The target was a ubiquitin-like domain-containing protein from Solanaceae.

Target sequence: MAGGPRIRIKVESPTSKFYTEVRGNSTVKELMKIIIKVWGDEYMSVYHKSTKMKSDQPLSAYHIKDGSIVKIKIFAEPPDEPPQRPTWTRQPLASGHST

Starting nanobody, numbered sequentially along the chain: QVQLQESGGGLVMTGGSLRLSCAVSGRTFSIILLAWFRQAPGKEREFVSGMSADGLPWYSADSVKDRFTISRDKTKNTVYLQMNSLKPEDTAVYYCAAVVRRRLPVFDDESDYNYWGQGTQVTVSS

Computed backbone of the complex, before any changes:
Amino acid sequence: MAGGPRIRIKVESPTSKFYTEVRGNSTVKELMKIIIKVWGDEYMSVYHKSTKMKSDQPLSAYHIKDGSIVKIKIFAEPPDEPPQRPTWTRQPLASGHST
Amino acid sequence: QVQLQESGGGLVMTGGSLRLSCAVSGRTFSIILLAWFRQAPGKEREFVSGMSADGLPWYSADSVKDRFTISRDKTKNTVYLQMNSLKPEDTAVYYCAAVVRRRLPVFDDESDYNYWGQGTQVTVSS
């Protein structure tokens, strides 16, 4: 059961940005699924301010609220010690994951 | 092979409202982003507002973000631009555009948009 009020957040990469809505009790993994629809199944780390977020944690654990900015770092290949393992696969960037 | 057809343009008074439509057909499952751009006479084409094909992520130019809203009808493959509080500066040809098969697309970078409609004229009179 989805719960909590919807909040609007800004997602930024080095080159691009967009807004999206999530539930306040959404996990970082759920946010990453939204990001993947735009930027594909890339190796990503997700940050709020300077804190790298873990995919299995709720956004609220990182104090994300309406108006928060989440920053994305994208890697060409897995880092030596991957920060999270939310959705990585060997899958190519797939247009089939878009709506 | 994506086809885009704009409609809904016309003449409107300053302060008025207008809703543009973009009918999307062809290989619609391959679309990543949909957006509106506009071009006033003698000016370069500029980004207005865009959204992901699933309708959730979006971005809008600062000049319109408080007045224009992009949306879609999930059942009709149609994207809308609701334009409120129109100003003479909004006079332009408005284009619908789509991104297909781009890695790491940028919402407001027109070079990422590989399919374009023919445009619809919006004229805002004093």

All structures and binding outcomes described here were computational predictions, and none was measured.

## Valine 106 to arginine

Mutating the nanobody's valine 106, in CDR3, to arginine was predicted to boost binding. Valine had touched only Ser16 of a target loop, whereas arginine also reached Thr15. A long side chain with a polar tip probably suited these hydroxyl-bearing residues. This mutant became the parent sequence, on which further mutations were made and judged.

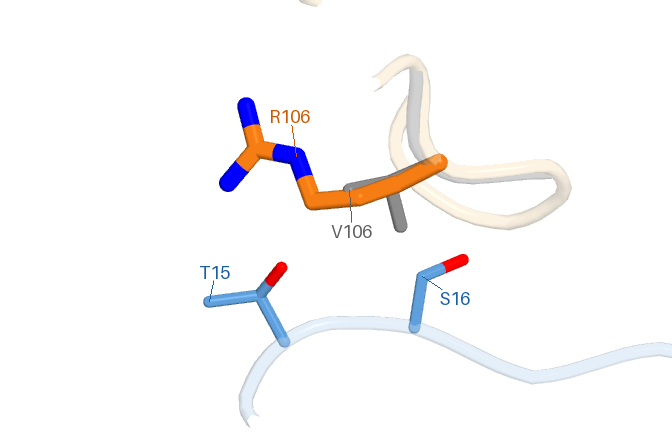
Valine 106 (gray) to arginine (orange), with the target's Thr15 and Ser16 (blue). Only one of the repeated predictions is pictured each time, with dashes for its possible hydrogen bonds; the text goes by what most predictions agree on, which may be fewer bonds.

## Proline 57 to tyrosine

Changing proline 57, in CDR2, to tyrosine brought a large predicted loss. Both residues lay against the target's Phe18, Ile34 and Val38, but their neighbors shifted. The nanobody's Leu56 traded its contact with target Ile34 for a backbone hydrogen bond to Thr20, and its Arg103 and Leu104 both lost target Glu42. The bulky ring may have displaced the nanobody, and the mutation was dropped.

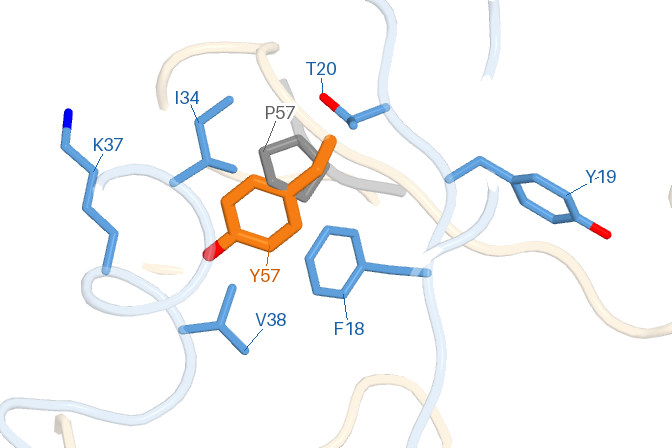
Proline 57 to tyrosine, with target Phe18, Thr20, Ile34 and Val38.

## Tryptophan 58 to aspartate

The mutation of tryptophan 58, in CDR2, to aspartate was predicted to diminish binding. Tryptophan had covered the target's strand residues Arg8, Tyr19, Thr20 and Glu21. Aspartate kept the backbone hydrogen bond with Tyr19 and formed a salt bridge with Arg8, while the nanobody's Leu56 and Pro57 rearranged their contacts. The ion pair apparently could not replace the broad ring, so Trp58 stayed.

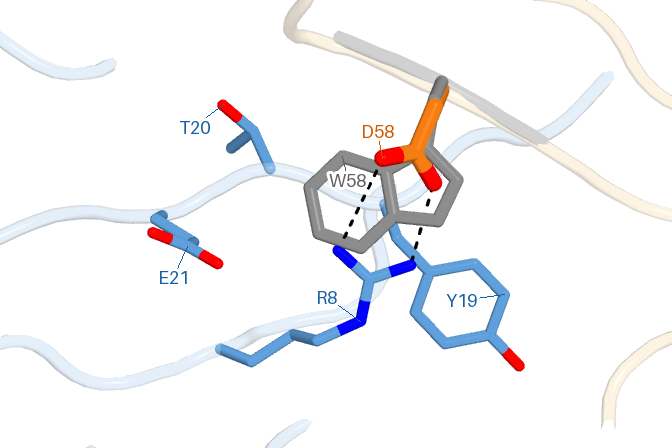
Tryptophan 58 to aspartate, with target Arg8, Tyr19, Thr20 and Glu21.

## Leucine 104 to glycine

Replacing leucine 104, in CDR3, with glycine was predicted to diminish binding sharply. Leucine had rested on the target's Trp39 and Glu42, but glycine only grazed Trp39, and the nanobody's Phe107 lost its contact with target Val38. Removing the side chain probably cost packing and loosened the loop. Leucine was kept.

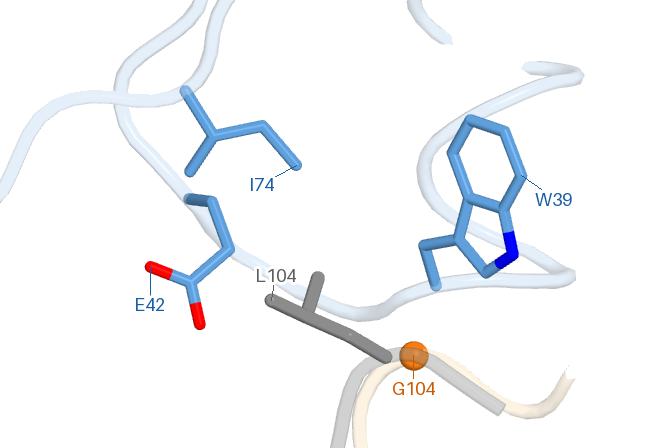
Leucine 104 to glycine, with target Trp39, Glu42 and Ile74.

## Leucine 104 to phenylalanine

Leucine 104 to phenylalanine gave a predicted loss, though a milder one than glycine had. The ring held on to the target's Trp39 and reached Ile74, but gave up Glu42. Hydrophobic bulk seemed useful here, with leucine the better fit, and the parent sequence stood.

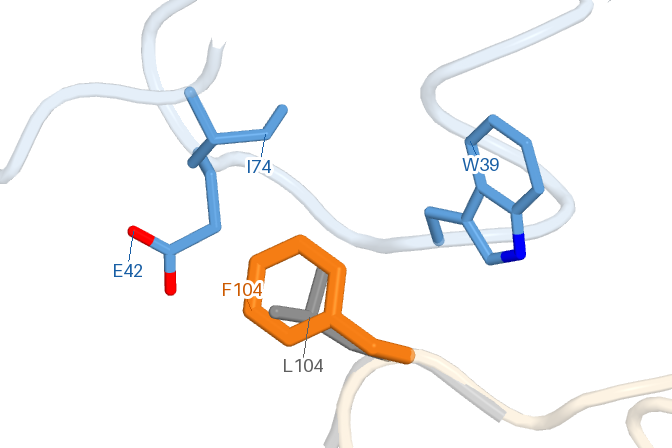
Leucine 104 to phenylalanine, with target Trp39, Glu42 and Ile74.

## Isoleucine 32 to aspartate

A large predicted loss followed the mutation of isoleucine 32, in CDR1, to aspartate. Isoleucine had only brushed Lys37 and Val38 on the target's helix, and aspartate made no lasting contact. So small a change did not explain the result, although isoleucine may have supported the nanobody's own loops. It was retained.

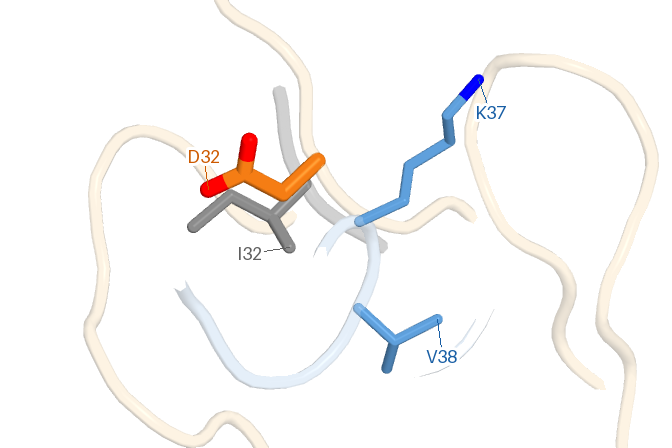
Isoleucine 32 to aspartate, with target Lys37 and Val38.

## Proline 105 to threonine

Exchanging proline 105, in CDR3, for threonine was predicted to diminish binding greatly. Proline had stacked against the target's Trp39 and hydrogen-bonded to it through the backbone, and threonine preserved only the hydrogen bond. Proline rings pack well on aromatic faces and stiffen loops, and either property may have mattered. The mutant was set aside.

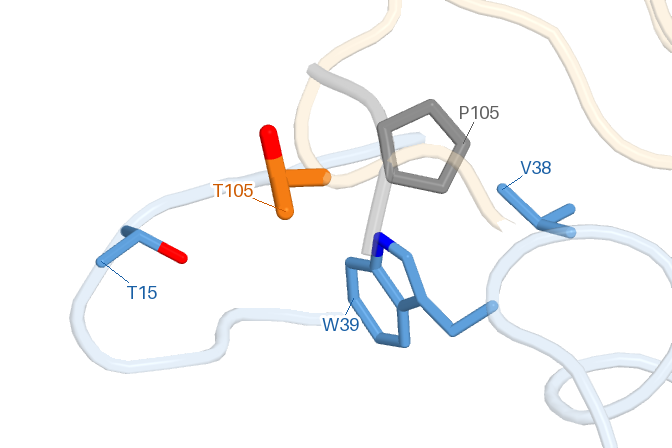
Proline 105 to threonine, with target Thr15, Val38 and Trp39.

## Arginine 106 to lysine

Arginine 106 to lysine left predicted binding about the same. Lysine lay against the target's Thr15 and Ser16 just as arginine had, suggesting that length and positive charge counted for more than the particular end group. The parent sequence kept arginine.

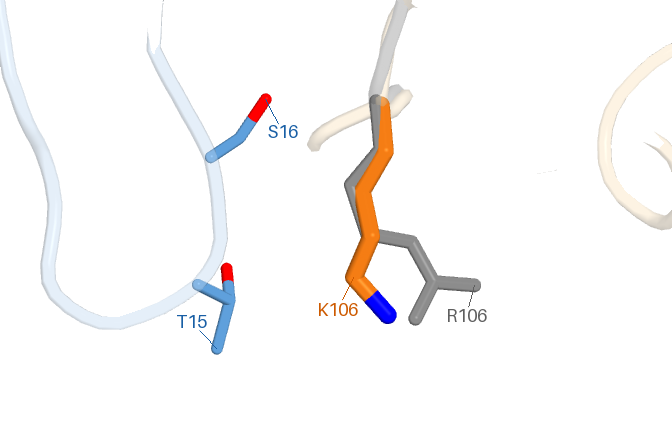
Arginine 106 to lysine, with target Thr15 and Ser16.

## Proline 105 to glycine

With proline 105 mutated to glycine, the predicted loss was large. Both the packing and the hydrogen bond to the target's Trp39 disappeared, leaving only glancing contact with it and Val38. The nanobody's Leu104 also came away from target Glu42, as might happen in a more flexible loop. Proline stayed.

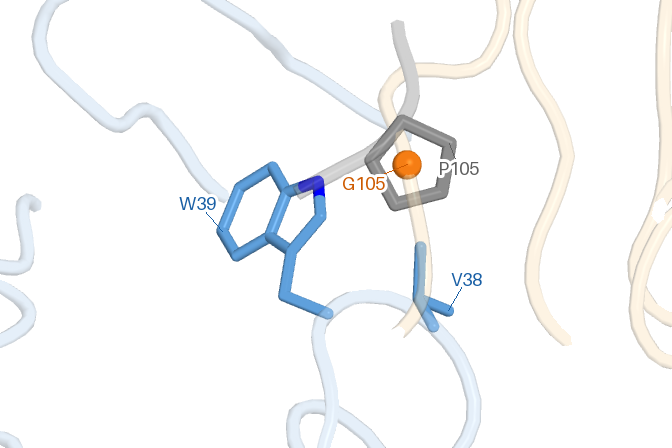
Proline 105 to glycine, with target Val38 and Trp39.

## Arginine 103 to glutamate

Turning arginine 103, in CDR3, into glutamate was predicted to diminish binding severely. A salt bridge with the target's Glu42 gave way to two negative charges close together, and the nanobody's Phe107 slipped off target Val38. Repulsion was the likely cause, and the mutation was discarded.

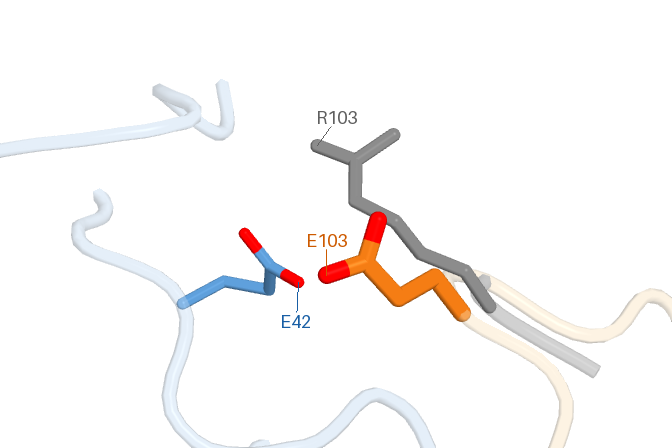
Arginine 103 to glutamate, with target Glu42.

## Phenylalanine 107 to leucine

Phenylalanine 107 to leucine, also in CDR3, produced a large predicted loss. The ring had packed against the target's Phe18 and Val38, linking a strand and a helix. The mutant could not be placed reliably on the target, so its contacts were unknown, but hydrophobicity alone did not seem sufficient. Phenylalanine remained.

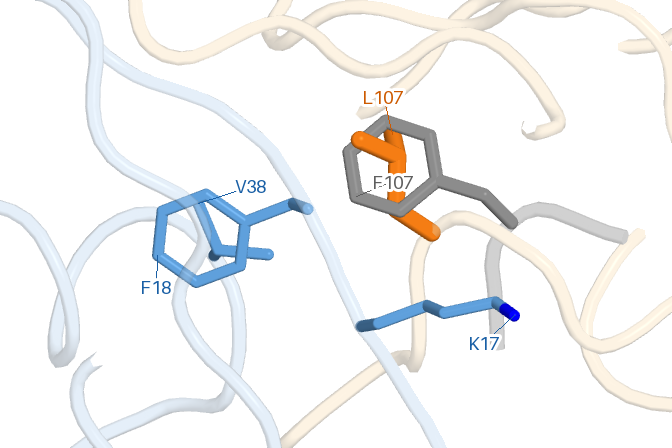
Phenylalanine 107 to leucine, with target Lys17, Phe18 and Val38.

## Proline 105 to lysine

Substituting proline 105 with lysine was predicted to diminish binding markedly. Proline had sat against the target's Trp39, whereas this mutant yielded no trustworthy model of the complex. Together with threonine and glycine, it pointed to a need for proline's compact, rigid ring, which was kept.

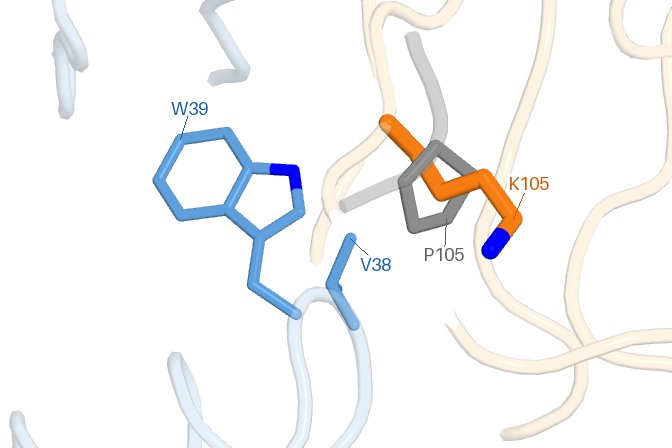
Proline 105 to lysine, laid onto the parent sequence's pose, with target Val38 and Trp39.

## Arginine 106 to aspartate

Mutating arginine 106 to aspartate led to a predicted loss. Aspartate touched the target's Ser16 and hydrogen-bonded to it, but no longer reached Thr15. The new bond apparently did not offset the shorter reach or the reversed charge, and arginine was retained.

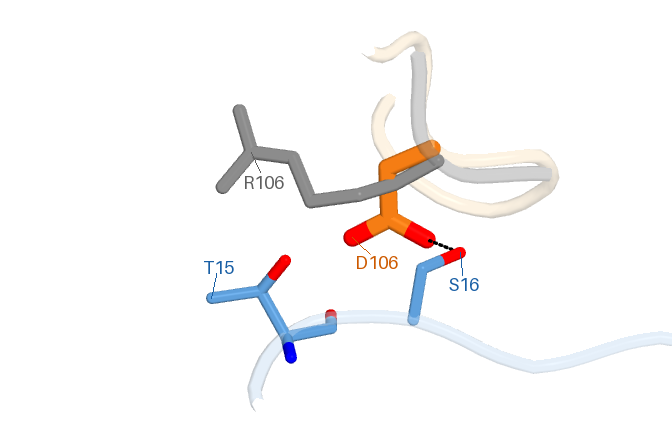
Arginine 106 to aspartate, with target Thr15 and Ser16.

## Phenylalanine 107 to tyrosine

Phenylalanine 107 to tyrosine was predicted to diminish binding steeply. The mutation added only a hydroxyl to the ring that had lain on the target's Phe18 and Val38, yet no dependable binding arrangement emerged. That nonpolar site may have offered the hydroxyl neither room nor a partner. The parent sequence was unchanged.

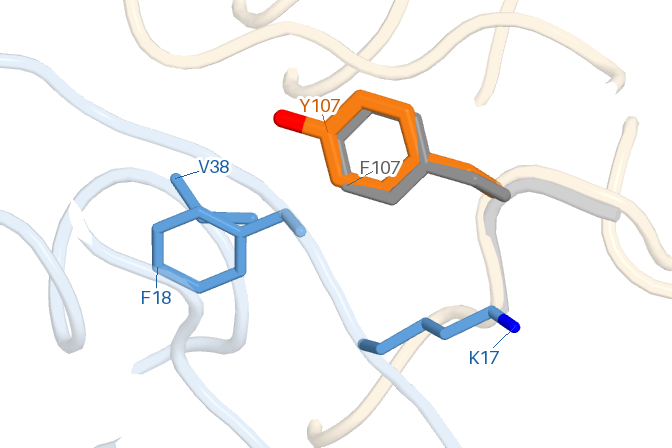
Phenylalanine 107 to tyrosine, with target Lys17, Phe18 and Val38.

## Tryptophan 58 to methionine

Swapping tryptophan 58 for methionine caused a large predicted loss, and the mutant's position on the target was uncertain. A slender, flexible chain presumably could not cover the target's Arg8, Tyr19, Thr20 and Glu21 as the ring had. Aspartate may have fared less badly because it could pair with Arg8. Tryptophan was kept.

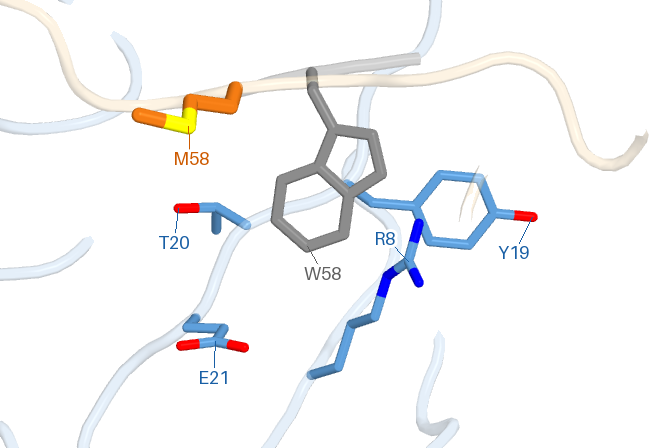
Tryptophan 58 to methionine, with target Arg8, Tyr19, Thr20 and Glu21.

## Aspartate 54 to asparagine

Changing aspartate 54, in CDR2, to asparagine made no appreciable difference to predicted binding. The salt bridge with the target's Lys37 dwindled to a faint contact, so that ion pair seemed to contribute little, as is common for those exposed to water. Aspartate stayed in the parent sequence.

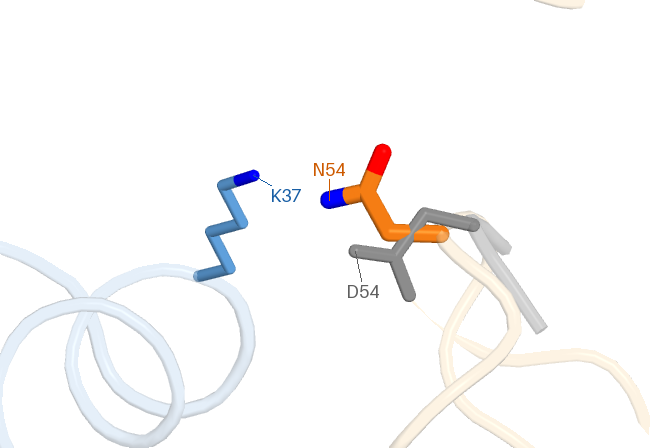
Aspartate 54 to asparagine, with target Lys37.

## Leucine 104 to proline

For leucine 104 to proline, a large loss was predicted. Proline still touched the target's Trp39 but not Glu42. The nanobody's Arg103 also lost its salt bridge with Glu42, and its Phe107 lost target Val38. A second consecutive proline may have distorted CDR3, and the mutation was not adopted.

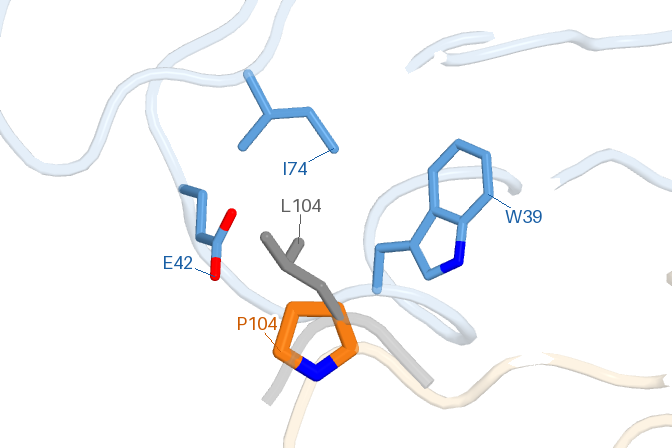
Leucine 104 to proline, with target Trp39, Glu42 and Ile74.

## Arginine 106 to leucine

The mutation of arginine 106 to leucine was predicted to diminish binding strongly. Leucine touched the same target residues, Thr15 and Ser16, so the contacts offered no explanation. Alongside valine, lysine and aspartate, it suggested that this polar loop preferred a long, positively charged neighbor. Arginine remained.

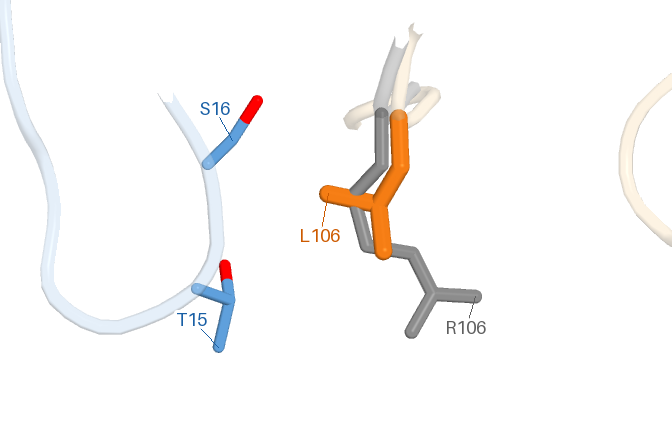
Arginine 106 to leucine, with target Thr15 and Ser16.

## Proline 57 to glutamate

Mutating proline 57 to glutamate was predicted to boost binding. Glutamate preserved the packing on the target's Phe18, Ile34 and Val38, and added packing and a hydrogen bond with Thr20 and a salt bridge with Lys37. Unlike tyrosine, it seemed slim enough to fit while reaching polar partners at the rim. The nanobody's Leu56 lost target Ile34, but its Leu104 and Phe107 gained backbone hydrogen bonds to target Trp39 and Ser16, respectively. The mutation was carried forward.

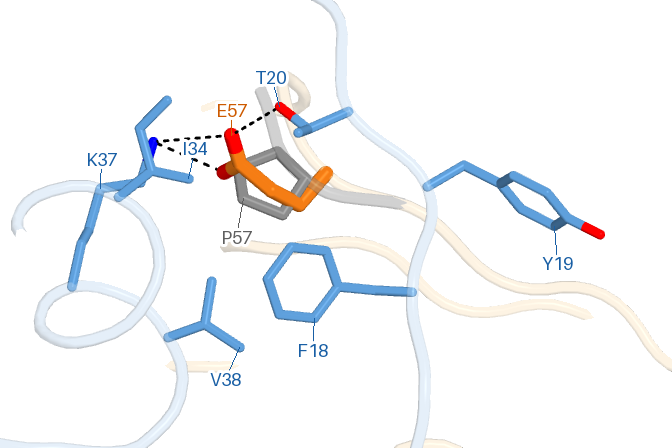
Proline 57 to glutamate, with target Phe18, Thr20, Ile34, Lys37 and Val38.

## What the predictions favored

The best design combined valine 106 to arginine with proline 57 to glutamate. It showed a large predicted gain over the starting nanobody, and its interface was modelled with confidence.

Final sequence: QVQLQESGGGLVMTGGSLRLSCAVSGRTFSIILLAWFRQAPGKEREFVSGMSADGLEWYSADSVKDRFTISRDKTKNTVYLQMNSLKPEDTAVYYCAAVVRRRLPRFDDESDYNYWGQGTQVTVSS

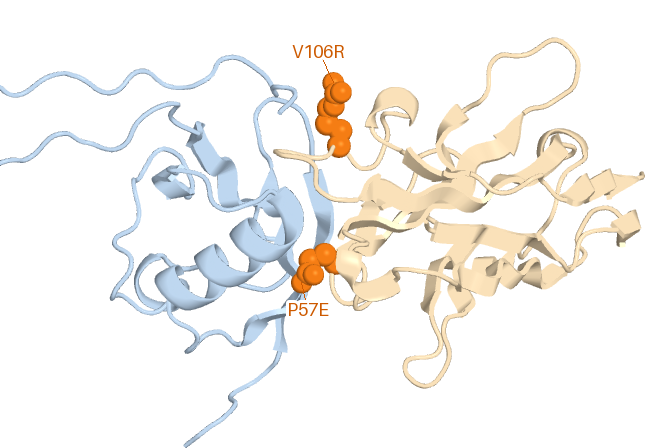
The final complex, with the target in pale blue, the nanobody in pale orange and the mutated side chains as orange spheres.

In CDR2, the predictions favored tryptophan at 58, spread across the target's strands, and glutamate at 57, packed on target Phe18, Ile34 and Val38 with its carboxylate meeting Thr20 and Lys37. The charge at nanobody position 54 appeared dispensable.

In CDR3, they favored a positive charge at 103 opposite target Glu42, leucine at 104 and proline at 105 beside target Trp39, arginine or lysine at 106 against target Thr15 and Ser16, and phenylalanine at 107 on target Phe18 and Val38.

On the nanobody, the predictions argued against acidic residues at 32, 103 and 106, leucine at 106, tyrosine at 57, and smaller side chains at 58. They also disfavored every replacement tried at 104, 105 and 107, where shape seemed to matter as much as hydrophobicity.